The surface this binder covers is a mixed one: a greasy patch on the strands of the target, fringed by charged and polar loops and, close by, a short helix. The target is a ChrR-like cupin domain-containing protein from Croceicoccus, and the binder is a 90-residue helical minibinder. Every pose and every ranking here is computed by a structure prediction model scoring the interface; nothing is measured.

Target sequence: MSIDECLVPKEDRKWLQLAEGIDIQVLFSSNETGRWTVLIRGQKGASFARHKHYGAGEYYVVKGRMDYRMGSAVEGTYGYEPLGVVHEETTFTEYTELYFSNFGPVLFLDDDDNVISILDNYLLESLQNPEVPRG

Starting binder: GRRRLSPEQKRRFRELLKEEKERILREVLRTRDVERVAREYGEAFGELAKDLLAASPEKREKNIPLLAQHFANNRVGFRDLQERVYERVQ

This is the structural model for those sequences.
């Protein structure tokens, strides 16, 4: 039940493919709380698809730049994404790395709001350990 | 303290927990009390319940089994639910 304090050195982390041109490194994931934190890297031209947050999220642009309909987020930008927000597609206009922390699932949606896929603590567990059943 | 489950018990635990979560979501379609769901089972589950109330019957039937188990935030209501289900599989 309790979650221990942890350190996750850079050399202990691996890039796992999330989508075309988008990889993640798992920093923290808890099936007990539903919290998860990743580093995301996006190749220039890749898109982080339209999605809805089922828990507050935060991001910090470690390097690079991503553009969305109403503006851009460059290196050093912090963003807060409240519960229930639908974030439109974001394009990485250069190679980008960002810290991304969430208090619940992120659901990727098509144009008709059908669920395409779910990014959450269970997906992260599956990506790190393909033989482990989803909880 | 009593968390050693056999592989079969773990599988049954997950199945039963999924069924309970689906039941809660279907009950909210009748009661329409999203705020109670959020208080008892967490904000994420509450937001899902809100979306299901606004959704067509077709999307409800598709999305309840698809999504229910992904909303396992550790809130008081889910802890109590998990403990009850755990005892059923002992």
């Amino acid at each position: 039940m309790s979650i221990d304090e942890c350190l996750v050195p850079k050399e202990d982390r691996k890039w796992l493919q999330l989508a075309e041109g988008i990889d993640i490194q798992v920093l923290f994931s808890s099936n007990e709380t539903g919290r998860w934190t990743v580093l995301i890297r996006g190749q220039k031209g890749a898109s982080f698809a339209r999605h809805k947050h089922y828990g507050a999220g935060e991001y910090y642009v470690v390097k690079g730049r991503m553009d969305y309909r109403m503006g851009s987020a460059v290196e050093g930008t912090y963003g807060y994404e409240p519960l229930g927000v639908v974030h439109e597609e974001t394009t990485f206009t250069e190679y980008t790395e960002l810290y991304f922390s969430n208090f619940g699932p992120v659901l990727f949606l098509d144009d008709d709001d059908n669920v395409i896929s779910i990014l959450d603590n269970y997906l992260l567990e599956s990506l790190q350990n393909p033989e482990v059943p989803r909880g | 303290g009593r968390r050693r489950l056999s592989p079969e018990q773990k599988r049954r635990f997950r199945e039963l927990l999924k069924e309970e979560k689906e039941r809660i979501l279907r009950e909210v379609l009748r009661t329409r009390d999203v705020e109670r769901v959020a208080r008892e089972y967490g904000e994420a589950f509450g937001e899902l319940a809100k979306d299901l109330l606004a959704a067509s019957p077709e999307k409800r039937e598709k999305n309840i089994p698809l999504l229910a188990q992904h909303f396992a935030n550790n809130r008081v209501g889910f802890r109590d639910l998990q403990e009850r289900v755990y005892e059923r599989v002992q």

In the starting model, binder Leu67 and Phe71 cover the greasy patch, touching target Leu107, Val115, Ile118, Tyr54 and Pro105. Binder Glu47 and Asp51 pair with target Lys52, while binder Lys59 and His70 reach the acidic loop around target Asp112 and Asp120. Each mutation below is in the binder and is made on the best design so far, which changes only when a trial ranks better.

## Trial 1: p.Val76Arg

Problem: Val76 sits on helix 5 and has no lasting contact with the target. What happens when a long, charged side chain replaces this small greasy one?

Solution: The mutant ranks better and becomes the best design so far. Yet Arg76 has no steady target contact either, so the contacts don't explain the gain.

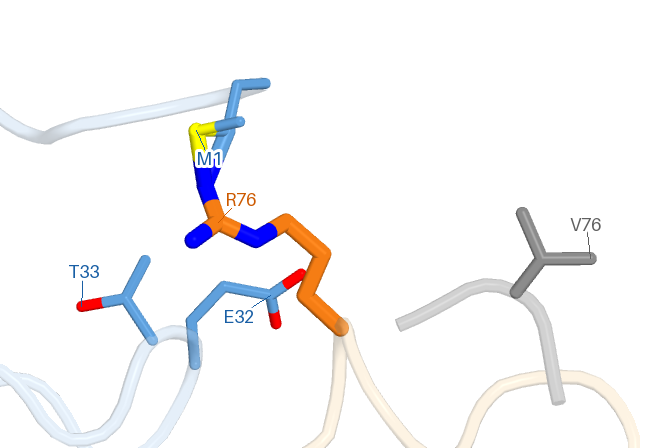
Close-up of p.Val76Arg, the old binder laid onto the new pose, with the old side chain gray, the new one orange, and target Met1, Glu32 and Thr33 blue. Dashes in these pictures mark polar contacts in a single prediction; the text follows the consensus of the predictions, so the two can differ.

## Trial 2: p.Phe71Tyr

Problem: Phe71, in the loop before helix 5, packs against target Tyr54 and Pro105. Tyrosine keeps the ring and adds a hydroxyl. Does the patch accept it?

Solution: This one ranks far worse, so Phe71 stays. Tyr71 only grazes target Pro105 and Tyr122, and binder Leu67 lets go of target Ile118, although binder Leu48 now packs on target Tyr54. A likely reason is that the added polar group sits poorly in greasy surroundings.

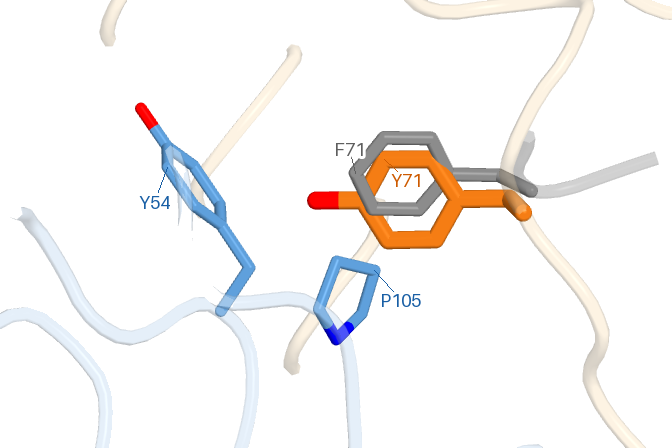
Close-up of p.Phe71Tyr with target Tyr54 and Pro105.

## Trial 3: p.Gly77Arg

Problem: Gly77 is next to Arg76 on helix 5 and touches nothing on the target. Can a second arginine be placed beside the first?

Solution: It ranks worse, and Gly77 is kept. Arg77 finds no steady partner on the target, so the interface offers no explanation; a cost within the binder is possible but not shown.

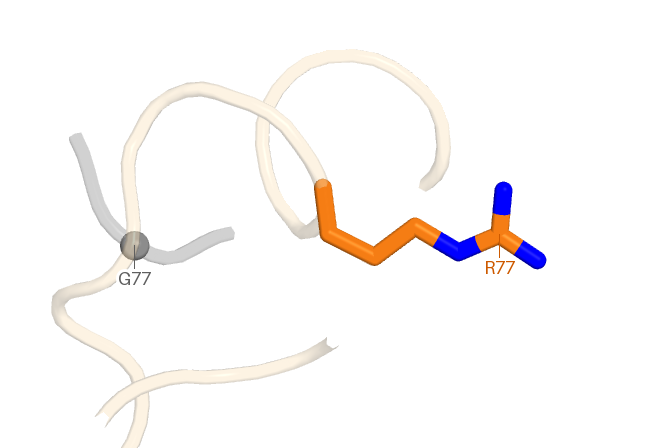
Close-up of p.Gly77Arg, the old binder laid onto the new pose, with no target residue close enough to be drawn.

## Trial 4: p.Arg76Tyr

Problem: Arg76, carried in the best design so far, has no steady target contact. Would a bulky aromatic side chain do as well there?

Solution: Nothing much changes: the mutant ranks about the same, and Arg76 remains. Tyr76 also lacks a steady contact, which suggests that a positive charge is not essential here.

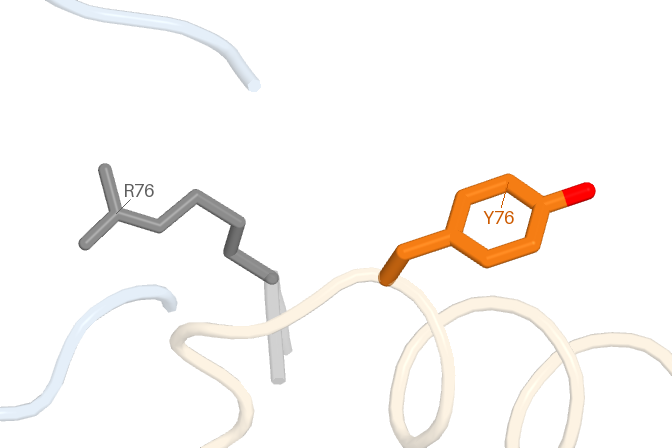
Close-up of p.Arg76Tyr, the old binder laid onto the new pose, with no target residue close enough to be drawn.

## Trial 5: p.Glu47Thr

Problem: Glu47 on helix 3 forms a salt bridge with target Lys52 and packs against target Lys52, Tyr54, Leu83 and Gly84. Threonine is shorter and uncharged. How much does the interface depend on the glutamate?

Solution: Little, by this ranking, which is about the same; the glutamate is retained. Thr47 keeps only the packing on target Tyr54, where binder Leu48 joins it. Perhaps the loss is cushioned because binder Asp51 also pairs with target Lys52.

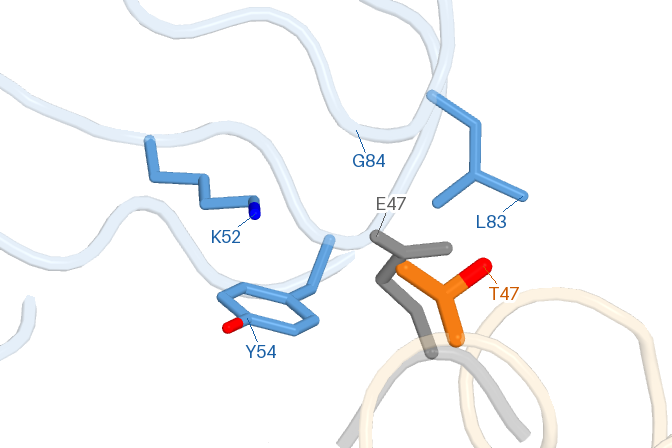
Close-up of p.Glu47Thr with target Lys52, Tyr54, Leu83 and Gly84.

## Trial 6: p.Arg76Gly

Problem: Position 76 is still arginine, without a steady target contact. What if the side chain is removed altogether?

Solution: The design ranks about the same, and Arg76 stays. Gly76 makes no steady contact, as expected of a residue with no side chain, and the result fits a position that contributes little directly to the interface.

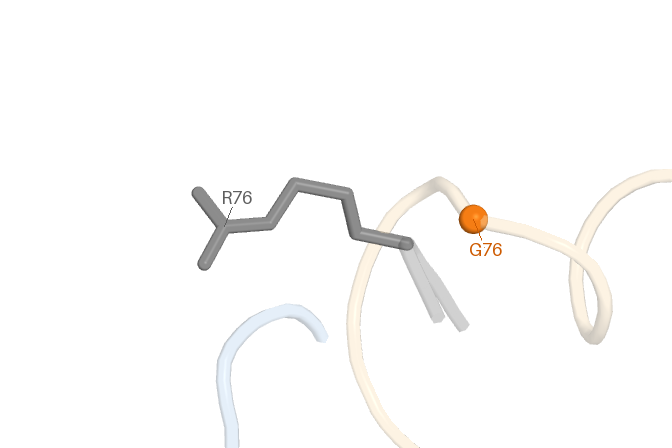
Close-up of p.Arg76Gly, the old binder laid onto the new pose, with no target residue close enough to be drawn.

## Trial 7: p.Phe71Thr

Problem: Phe71 lies against target Tyr54 and Pro105. Threonine is small, partly polar and has no ring. Can the loop manage with it?

Solution: The mutant ranks far worse, and the phenylalanine is kept. The whole pose shifts: Thr71 rests on target Gly34, and binder Leu67 loses target Ile118. Binder Arg14 gains target Tyr122 and a salt bridge with target Glu125, and Leu48 gains target Tyr54, but these do not rescue the ranking. Threonine is probably too small and too polar to replace the ring.

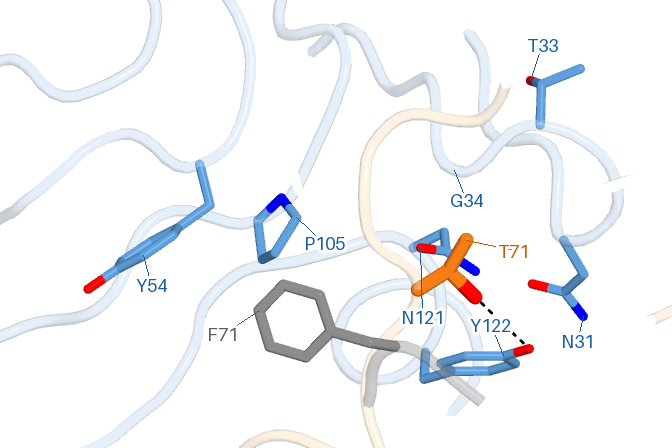
Close-up of p.Phe71Thr with target Asn31, Thr33, Gly34, Tyr54, Pro105, Asn121 and Tyr122.

## Trial 8: p.Arg76Lys

Problem: Arg76 touches nothing steadily. Lysine keeps the positive charge on a differently shaped side chain. Does the shape matter?

Solution: Apparently not, since the two rank about the same; Arg76 is left in place. Lys76 has no steady target contact, so there is no interface difference to interpret.

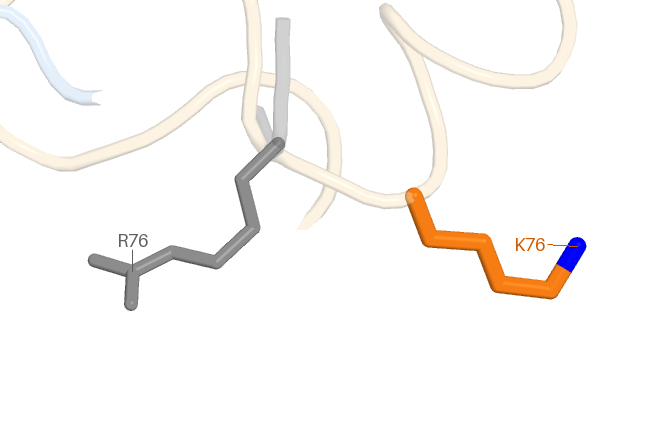
Close-up of p.Arg76Lys, the old binder laid onto the new pose, with no target residue close enough to be drawn.

## Trial 9: p.Phe71Ile

Problem: Phe71 packs on target Tyr54 and Pro105. Isoleucine is greasy too, but has no aromatic ring. Is greasiness enough?

Solution: The mutant ranks worse, and Phe71 stays. Ile71 holds target Pro105 but not Tyr54; binder Leu48 picks up Tyr54 while binder Asp51 stops packing there. The smaller, ring-free side chain probably covers less of the patch.

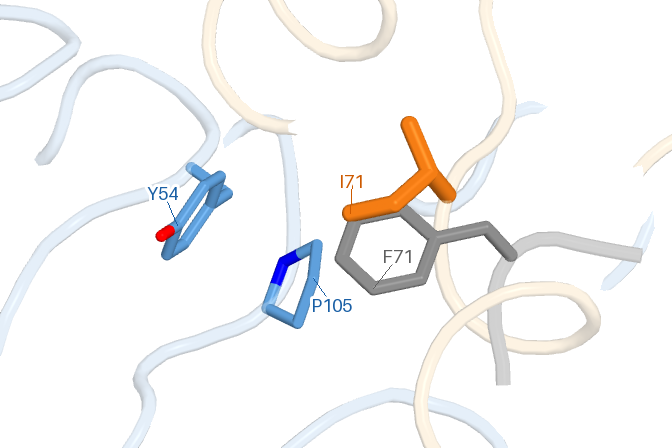
Close-up of p.Phe71Ile with target Tyr54 and Pro105.

## Trial 10: p.Ala44Gly

Problem: Ala44 on helix 3 packs on target Tyr54. Glycine gives up that methyl group, and glycine often loosens helices. What does the trade bring?

Solution: The mutant ranks better, so Gly44 joins Arg76 in the best design so far. Gly44 itself only skims target Tyr54 and Leu83, while binder Leu48 now packs on Tyr54. One plausible reading is that less bulk at 44 lets the neighbouring side chain settle in.

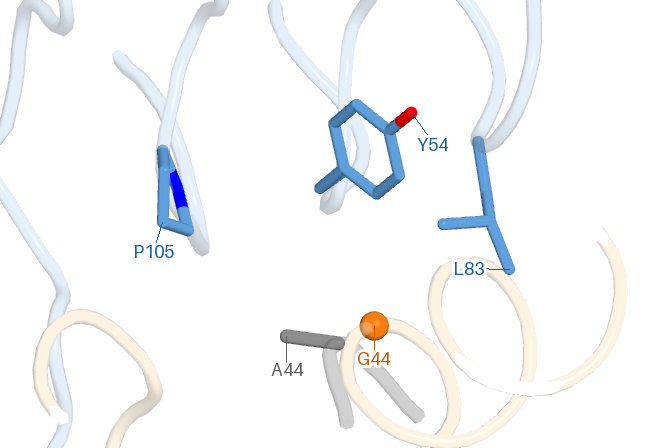
Close-up of p.Ala44Gly with target Tyr54, Leu83 and Pro105.

## Trial 11: p.Phe71Tyr

Problem: With Gly44 in place, Phe71 still packs on target Tyr54 and Pro105. Does tyrosine fare differently on this new background?

Solution: No, it again ranks far worse, and the phenylalanine remains. Tyr71 packs on target Pro105 and hydrogen-bonds to the backbone of target Tyr54. Elsewhere, binder Leu67 loses target Val115 and Ile118, and Glu43 loses Leu83; new contacts from binder Arg14, Leu66 and Gln69 do not make up for it. The hydrogen bond seems a poor exchange for greasy packing.

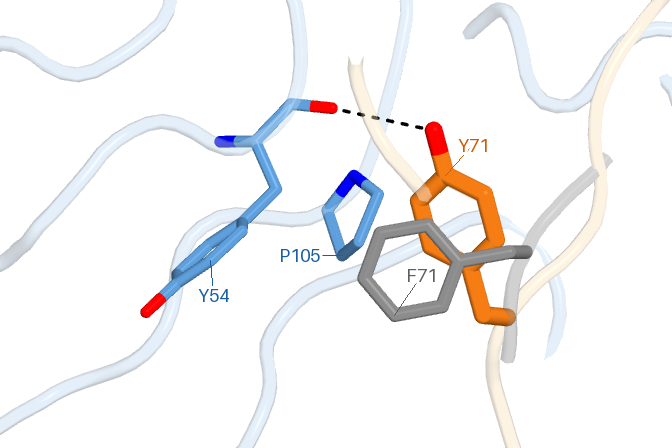
Close-up of p.Phe71Tyr on the Gly44 background with target Tyr54 and Pro105.

## Trial 12: p.Leu48Phe

Problem: Leu48 on helix 3 packs on target Tyr54. Would an aromatic ring do more against that tyrosine?

Solution: The swap ranks about the same, and Leu48 is kept. Phe48 also packs on target Tyr54. Binder Ala72 moves from target Thr33 to Tyr122, while Leu67 loses Val115 and Asn74 loses Thr33. Since both side chains are greasy and meet the same residue, a similar ranking is reasonable.

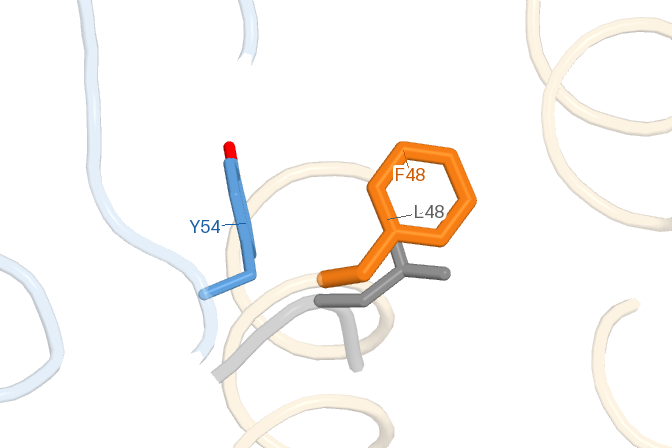
Close-up of p.Leu48Phe with target Tyr54.

## Trial 13: p.Leu66Val

Problem: Leu66 on helix 4 packs on target Val115. Valine is greasy as well, but shorter. Is the lost length missed?

Solution: The shorter side chain ranks better, and Val66 joins Arg76 and Gly44 in the best design so far. Val66 just brushes target Ile118. Binder Arg14 gains a salt bridge with target Glu125, and Ala72 trades target Thr33 for Tyr122, while Leu67 gives up Val115 and Asp51 its packing on Tyr54. Less bulk at 66 may allow this resettling, though the contacts don't prove it.

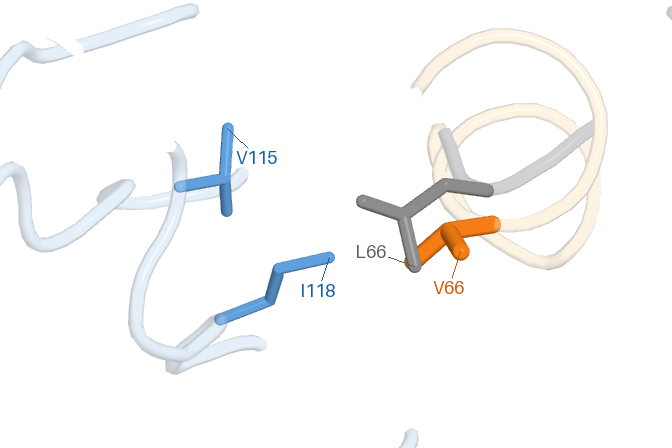
Close-up of p.Leu66Val with target Val115 and Ile118.

## Trial 14: p.Gln82Leu

Problem: Gln82 on helix 5 has no steady target contact. Does it matter if this polar residue becomes greasy?

Solution: It does: the mutant ranks far worse, and Gln82 stays. Leu82 touches nothing steadily, but the salt bridge between binder Arg14 and target Glu125 disappears. How a residue away from the interface would cause this, the contacts don't say.

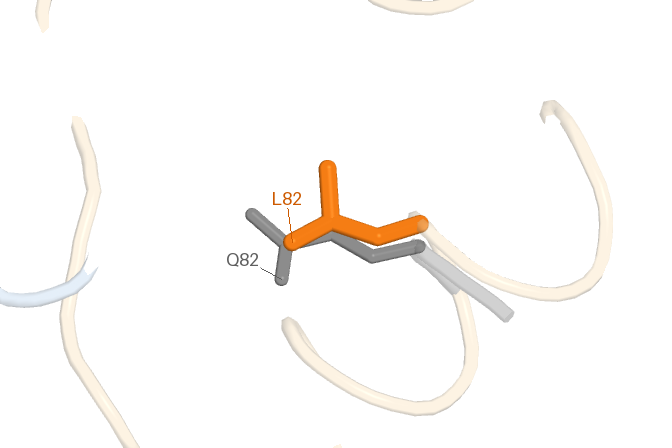
Close-up of p.Gln82Leu, with no target residue close enough to be drawn.

## Trial 15: p.Phe71Tyr

Problem: The background now holds Arg76, Gly44 and Val66, and Phe71 packs on target Tyr54 and Pro105. Is there room for tyrosine's hydroxyl here?

Solution: Tyrosine ranks far worse here too, so Phe71 is retained. Tyr71 has only passing contact with target Pro105 and Tyr122. Binder Val66 gains target Ile118 as Leu67 loses it, and the backbone hydrogen bond between binder Asn74 and target Glu32 is gone. The extra polarity again looks like the likeliest problem.

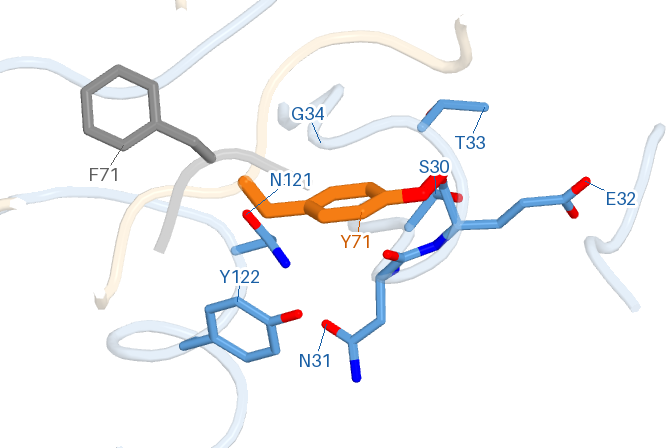
Close-up of p.Phe71Tyr on the Val66 background with target Ser30, Asn31, Glu32, Thr33, Gly34, Asn121 and Tyr122.

## Trial 16: p.Leu48Phe

Problem: Leu48 packs on target Tyr54, now with Val66 in the background. Does the larger phenylalanine suit this version?

Solution: Here it ranks worse, and the leucine stays. Phe48 still packs on target Tyr54, and binder Arg14 gains target Gly135, so the contacts don't account for the drop. The extra size may be less welcome on this background.

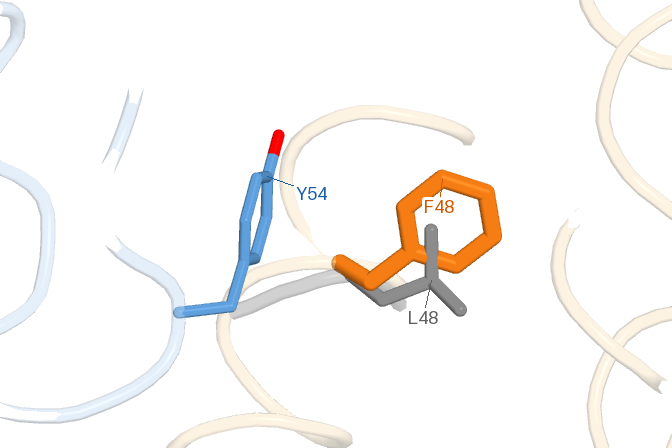
Close-up of p.Leu48Phe on the Val66 background with target Tyr54.

## Trial 17: p.Arg14Lys

Problem: Arg14 on helix 1 forms a salt bridge with target Glu125. Lysine carries the same charge. Is charge all that matters?

Solution: Evidently not, as lysine ranks far worse and Arg14 is kept. Lys14 has no steady target contact, and binder His70 no longer packs on target Asp120, though Leu67 regains Val115. Arginine's larger charged group probably holds the glutamate more readily.

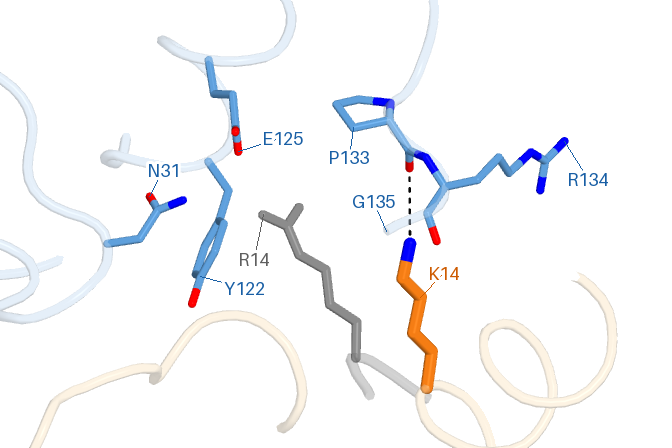
Close-up of p.Arg14Lys with target Asn31, Tyr122, Glu125, Pro133, Arg134 and Gly135.

## The best design overall

The best design carries p.Val76Arg, p.Ala44Gly and p.Leu66Val, and it ranks far better than the starting binder.

Final binder: GRRRLSPEQKRRFRELLKEEKERILREVLRTRDVERVAREYGEGFGELAKDLLAASPEKREKNIPVLAQHFANNRRGFRDLQERVYERVQ

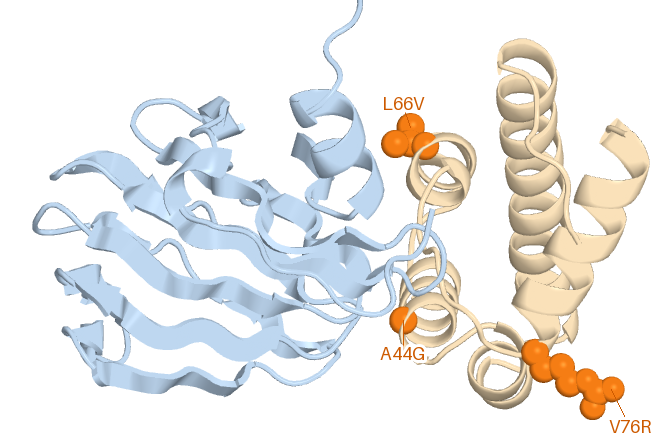
The whole final complex, target pale blue and binder pale orange, with the side chains that differ from the start shown as orange spheres.

## What this target wants from a binder

The predictions favor a greasy, aromatic side chain at binder position 71, against target Tyr54 and Pro105. Phenylalanine outranks tyrosine on every background tried, and threonine and isoleucine on the one where they were tested. A polar group or a missing ring is best avoided there.

At position 14 they favor arginine, facing target Glu125; lysine is no substitute in the one comparison made. Position 48 suits a greasy residue against target Tyr54, with leucine the safer choice, since phenylalanine ranks level on one background and worse on the next. Small residues do well nearby: glycine over alanine at 44, valine over leucine at 66.

Not every contact is equally valuable. Glu47 can lose its salt bridge with target Lys52 at little predicted cost, at least while Asp51 is present. Asp51, Lys59, Leu67, His70 and Asn74 also touch the target in the final model, but they are never mutated, so their importance is untested.

Away from the interface, arginine, lysine, tyrosine and glycine rank alike at position 76, all ahead of or level with the best design that replaced valine. Arginine at 77 and leucine at 82 are better avoided, for reasons the contacts leave open.